The starting design is a minibinder modelled against a YtkA-like domain-containing protein from Hyphomicrobiales. All structures and binding outcomes described here come from computation, not measurement.

Target sequence: MKLHFSAAALGLAVVFLDSQAFAGANDYEFQAVSNDFKAGSGRDVAVRLIHKPTGKPVTGAVLFRSRLDMSPDGMGDMTGKLAADASSEPGLYRFKADLTMAGSWALKLMAKVPGESETVEGTVLIQAKD

Starting design: QLELLKEQVEVFERYFRKQPPGLKIDWSFDPNKNTIVLTFSAADDDDDDDDDDDITILKNRMPLEQFLAMYEEIKRELEAQQ

The predicted pose of the binder on its target:
Amino acid sequence: MKLHFSAAALGLAVVFLDSQAFAGANDYEFQAVSNDFKAGSGRDVAVRLIHKPTGKPVTGAVLFRSRLDMSPDGMGDMTGKLAADASSEPGLYRFKADLTMAGSWALKLMAKVPGESETVEGTVLIQAKD
Amino acid sequence: QLELLKEQVEVFERYFRKQPPGLKIDWSFDPNKNTIVLTFSAADDDDDDDDDDDITILKNRMPLEQFLAMYEEIKRELEAQQ
């Protein structure tokens, strides 16, 4: 009796911690519409925010932070200018991106997703060529 | 109408400012389409606009009902942190 109660309490605590640790953020993915671009300023980069379990675009999310850099080539201090254009299509985010050098770029994004208390973040890899 | 939207956007600023310091949200509302655009930028960068951490401009366009649903959600989250 007392031993069974103690085991149940430990099991409940583990479940609670696991639920807190894995809520939301791992269910979302940023996906590039195109991965390849000519190097240069003002490139039209587009990404979709997808809810992985359903495969559907996320509606009502607020994209609140972004960074574009060459960290995939070990040049994380090489940043590019990034300006998003508003889109009416759910889950679609368009950018004017300055891909100033040929090579591998990371587009790092943060969003508040409806129903998720933790920030959803991800990295989109894109290639710029001469 | 517009004063209420202004107050609601200030709640968004309070919510998001915790993650990127200096966050600024400009907004515009189109009554014909019933849509709002929120423009997120870093307020008062330490350096020039061309710096590594310069102003990033992010625009979020949404129907007013989606904005209001998010407002109620983040308001509840802010109140729960008090």

The binder's third strand lies along the target's sheet, where Ile57 pairs backbones with target Ala84 and Asn60 hydrogen-bonds to the backbone of target Leu63. Binder Phe16 and Phe40 cover target Val62 and Phe64, while Tyr15, Met70, Glu73 and Glu77 surround target Lys112. Each design is compared with the parent, the best design so far, and swaps always refer to binder residues.

Ile74Met underperforms the parent in silico by a wide margin. In the second helix, Ile74 only grazes target Lys112, and methionine makes no lasting target contact. The pose shifts and binder Glu77 leaves target Ser117, so the branched isoleucine may help hold this helix in place.

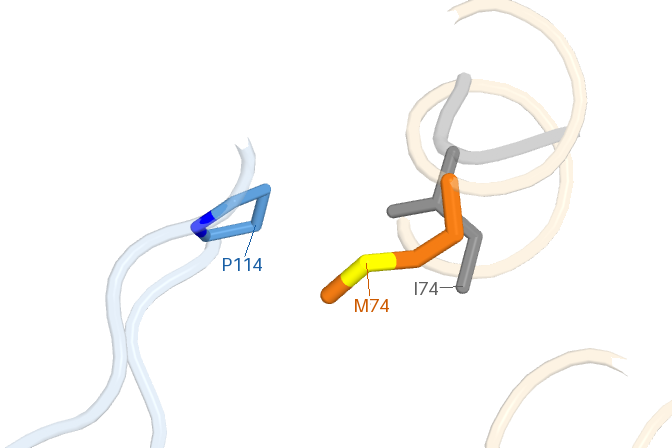
Ile74Met near target Pro114, with the old binder overlaid on the new pose; in close-ups, old side chains are gray, new ones orange and target residues blue. Dashes in these pictures mark polar contacts in a single prediction; the description keeps to bonds found in a majority of the models.

Pro21Gly + Asn60Tyr is far less likely to bind, by the model. Tyrosine rests against target Val62 and Tyr93 but lacks the asparagine's hydrogen bond to the target backbone. In the loop, glycine brushes target Arg65, where proline had no steady contact. The lost bond or a looser loop could be responsible.

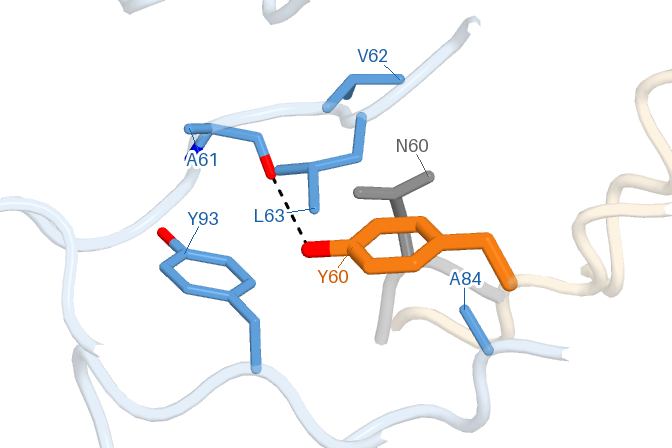
Asn60Tyr with target Ala61, Val62, Leu63, Ala84 and Tyr93.

Gln66Glu also underperforms heavily in silico. This second-helix glutamine hydrogen-bonds to the backbone of target Gly60, whereas glutamate only skims target Ser87. The binder shifts, losing its pairing with target Ala84 and the salt bridge from its Glu73 to target Lys112. An amide can donate a hydrogen bond and a carboxylate cannot, which may explain the difference.

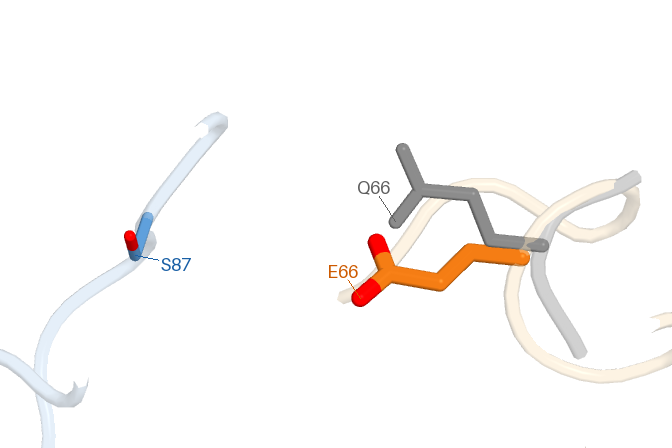
Gln66Glu near target Ser87, with the old binder overlaid on the new pose.

With Asn60Leu + Glu77Lys, binding is much less likely by the model, which cannot place the binder reliably. Leucine's side chain cannot reproduce the hydrogen bond to target Leu63, and lysine puts a positive charge where glutamate paired with target Lys112. Either could be costly.

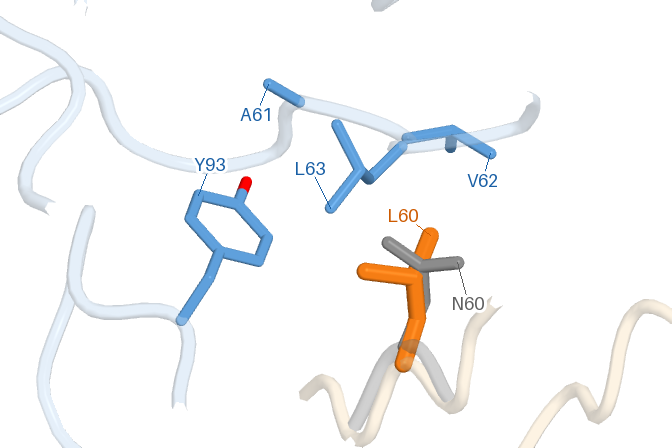
Asn60Leu overlaid on the parent's pose, with target Ala61, Val62, Leu63 and Tyr93.

Tyr15Glu + Asp52Gly underperforms greatly in silico and leaves the pose uncertain. The first helix loses a ring that lay against target Lys112, while the loop aspartate had no steady target contact. Perhaps another acid cannot replace that packing, although the glycine may also contribute.

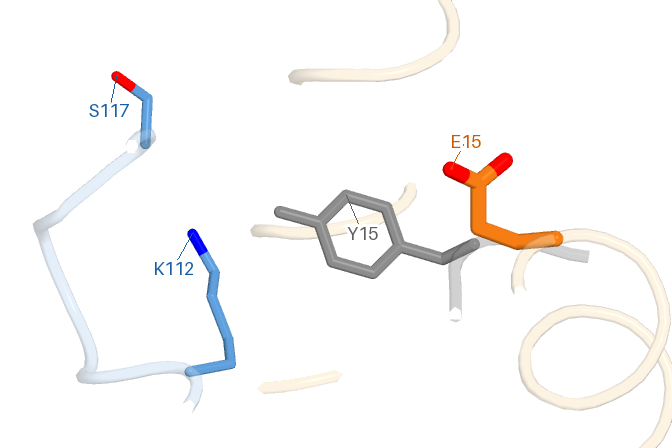
Tyr15Glu overlaid on the parent's pose, with target Lys112 and Ser117.

For Ile74Val + Glu77Arg, the model makes binding far less likely and settles on no dependable arrangement. Valine shortens a side chain at the fringe of target Lys112, and arginine replaces that lysine's salt-bridge partner with a like charge. Repulsion is plausible, though neither swap is tested alone.

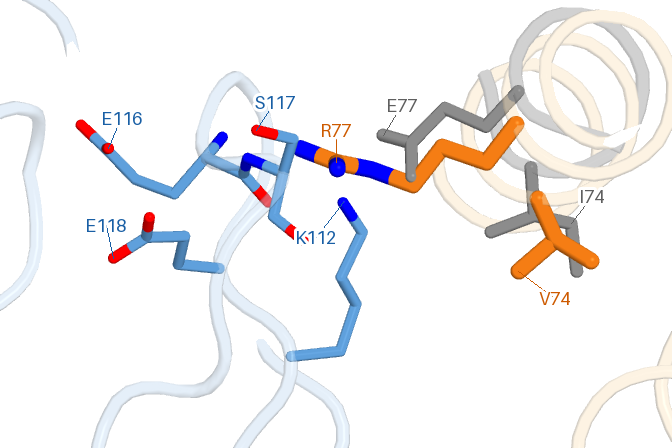
Ile74Val + Glu77Arg overlaid on the parent's pose, with target Lys112, Glu116, Ser117 and Glu118.

Gln19Ile strongly underperforms in silico. From the first helix, glutamine lies against target Phe64 and hydrogen-bonds to target Thr119. The variant docks differently, with isoleucine against target Lys112 and Glu118 and its backbone bonded to that lysine. The original placement seems to rely on a side chain with both reach and a polar tip.

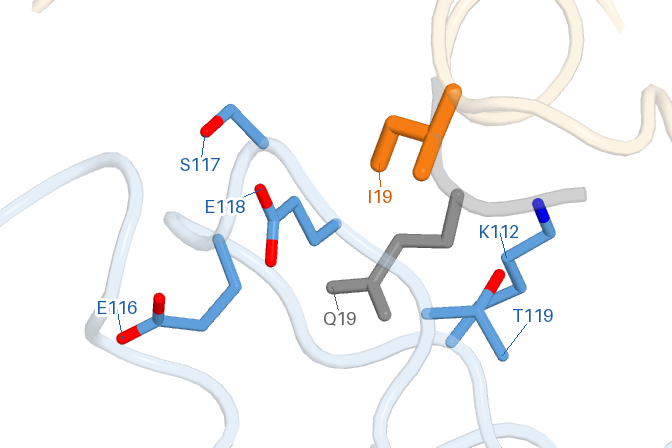
Gln19Ile with target Lys112 and Glu116 through Thr119, the old binder overlaid on the new pose.

Met62Glu is much less likely to bind, by the model, and its placement is unresolved. The third-strand methionine makes only glancing contact with target Ala61 and Val62, too little to explain the result. A charge may be poorly tolerated beside these nonpolar residues or within the binder's own fold.

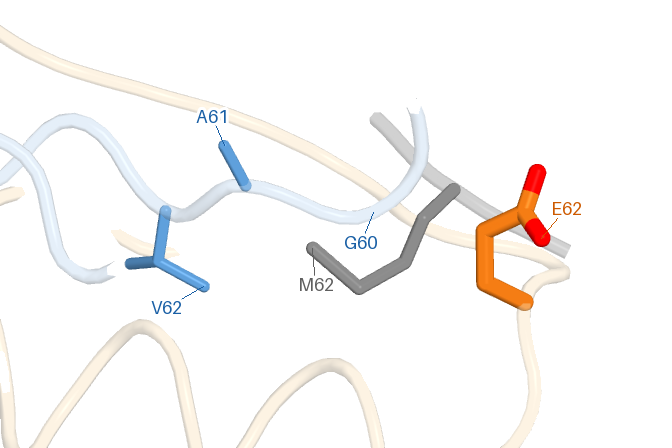
Met62Glu overlaid on the parent's pose, with target Gly60, Ala61 and Val62.

In silico, Gln19Met + Glu77Asp underperforms severely, with no trustworthy pose. Methionine keeps glutamine's reach but lacks the amide that bonded to target Thr119. Aspartate keeps the charge but may be too short to meet target Lys112. Their effects cannot be separated.

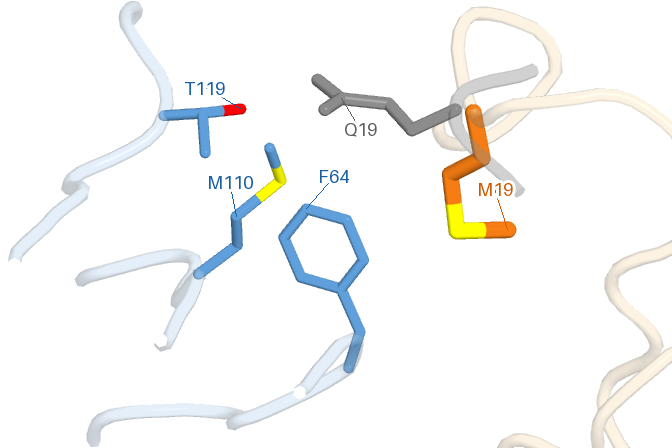
Gln19Met with target Phe64, Met110 and Thr119.

Ile57Thr makes binding far less likely, by the model. The backbone pairing with target Ala84 disappears, the pose shifts and binder Gln19 leaves target Phe64. Since the lost bond involves only main-chain atoms, the smaller, polar side chain probably acts indirectly, by changing how the strand sits.

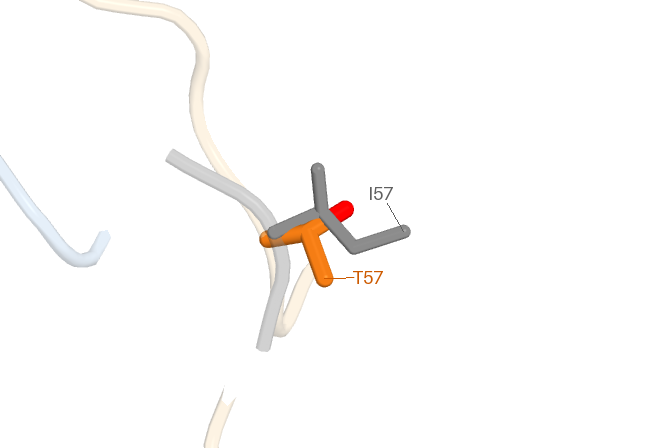
Ile57Thr, with the old binder overlaid on the new pose and no target residue close enough to draw.

Ile57Met + Met70Phe underperforms by a large margin in silico. Met57 retains the pairing with target Ala84, and Phe70, in the second helix, meets target Val62, Lys112 and Pro114 just as methionine did. Binder Arg61 leaves target Ala86 and binder Ile74 settles against target Lys112, but these small changes do not explain the drop.

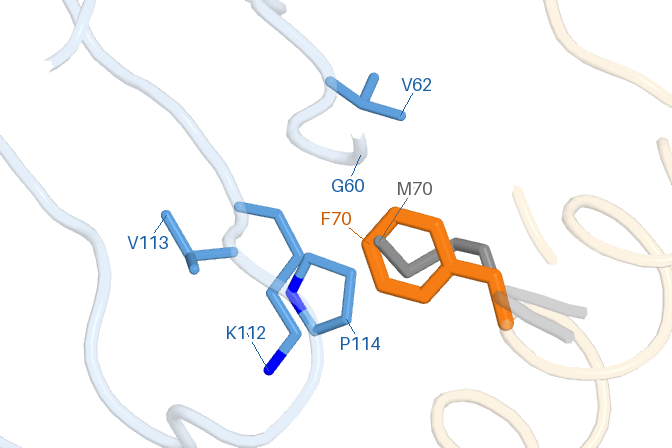
Met70Phe with target Gly60, Val62, Lys112, Val113 and Pro114.

Phe16Tyr + Glu73Asp is far less likely to bind, by the model, which offers no firm docking. Tyrosine adds a hydroxyl to a ring that sat against target Val62, Phe64 and Lys112. Aspartate shortens an acid that reached both that lysine and the backbone of target Gly115. Either change might spoil a close fit.

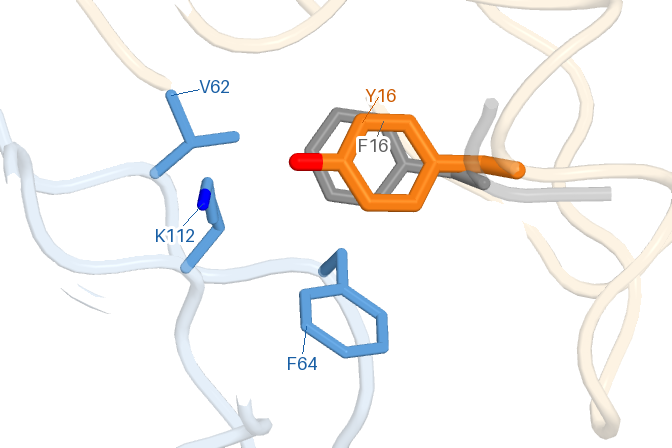
Phe16Tyr overlaid on the parent's pose, with target Val62, Phe64 and Lys112.

Asn60Gln underperforms in silico, though less drastically than the preceding designs. Glutamine keeps the bond to the backbone of target Leu63 and adds one to that of target Ala61. However, binder Ile57 loses its pairing with target Ala84, and binder Gln19 leaves target Phe64. The longer amide may keep its local bond at the expense of the fit elsewhere.

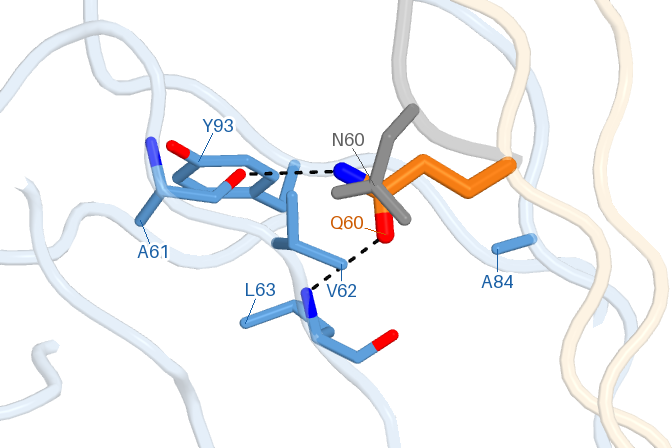
Asn60Gln with target Ala61, Val62, Leu63, Ala84 and Tyr93.

By the model, Gln19Glu + Val37Phe is much less likely to bind. Glutamate contacts target Lys112, Glu118 and Thr119 instead of lying on target Phe64, while second-strand position 37 has no steady target contact in either form. The shifted pose pulls binder Phe16 off target Val62 and Phe64, a likely cost whichever swap causes it.

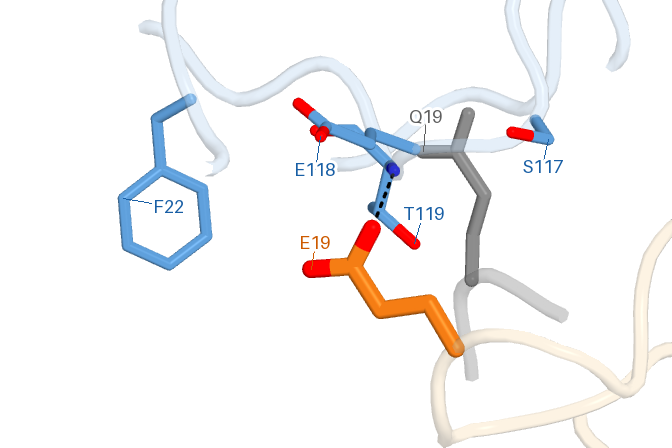
Gln19Glu with target Phe22, Ser117, Glu118 and Thr119, the old binder overlaid on the new pose.

Pro20Glu outperforms the parent in silico. The loop proline only brushes target Arg65, whereas glutamate forms a salt bridge with it and lies against target Phe64. Binder Thr56 also gains a bond to the backbone of target Ser66. Pairing the arginine with an acid probably drives the gain, and this design becomes the parent.

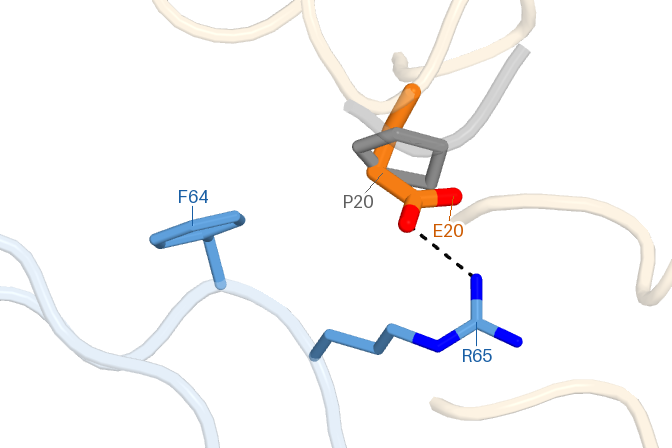
Pro20Glu with target Phe64 and Arg65.

Asp53Glu + Leu58Gly is more likely to bind than this new parent, by the model, and both swaps are kept. Loop residue Asp53 grazed target Gly80 and Lys81, and glutamate makes no steady contact. Glycine gives up the leucine's packing on target Leu63 through Ser66 and Phe95. Binder Ile57 now bonds through its backbone to target Ser66, in place of binder Thr56, and binder Arg61 meets target Ala86. Removing bulk may let the strand sit closer, but neither swap is isolated.

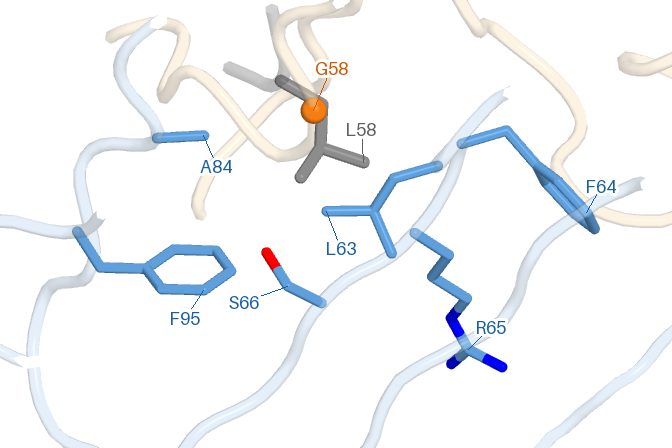
Leu58Gly with target Leu63, Phe64, Arg65, Ser66, Ala84 and Phe95.

The best design overall carries Pro20Glu + Asp53Glu + Leu58Gly. It far outperforms the starting design in silico, and its interface is confidently predicted.

Final design: QLELLKEQVEVFERYFRKQEPGLKIDWSFDPNKNTIVLTFSAADDDDDDDDDEDITIGKNRMPLEQFLAMYEEIKRELEAQQ

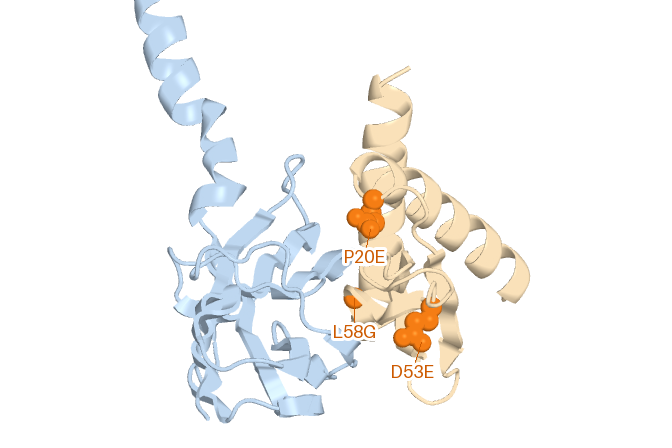
The final complex, with the target pale blue, the binder pale orange and side chains that differ from the start as orange spheres.

The predictions favor a binder that covers target Val62 and Phe64 with the nonpolar rings of Phe16 and Phe40, and surrounds target Lys112 with Tyr15, Met70 and the long acids Glu73 and Glu77. Support for these comes from contacts and, for most, paired swaps. Single swaps favor an acid at position 20 facing target Arg65, and the amides Gln19, Asn60 and Gln66 for hydrogen bonds to target Thr119, Leu63 and Gly60. They also favor keeping the nonpolar Ile57, Met62 and Ile74. Position 58 needs no side chain when Ile57 pairs with target Ser66. The predictions argue against acids at 62 or 66, threonine at 57 and a longer amide at 60 and, less certainly, against positive or shortened side chains facing target Lys112.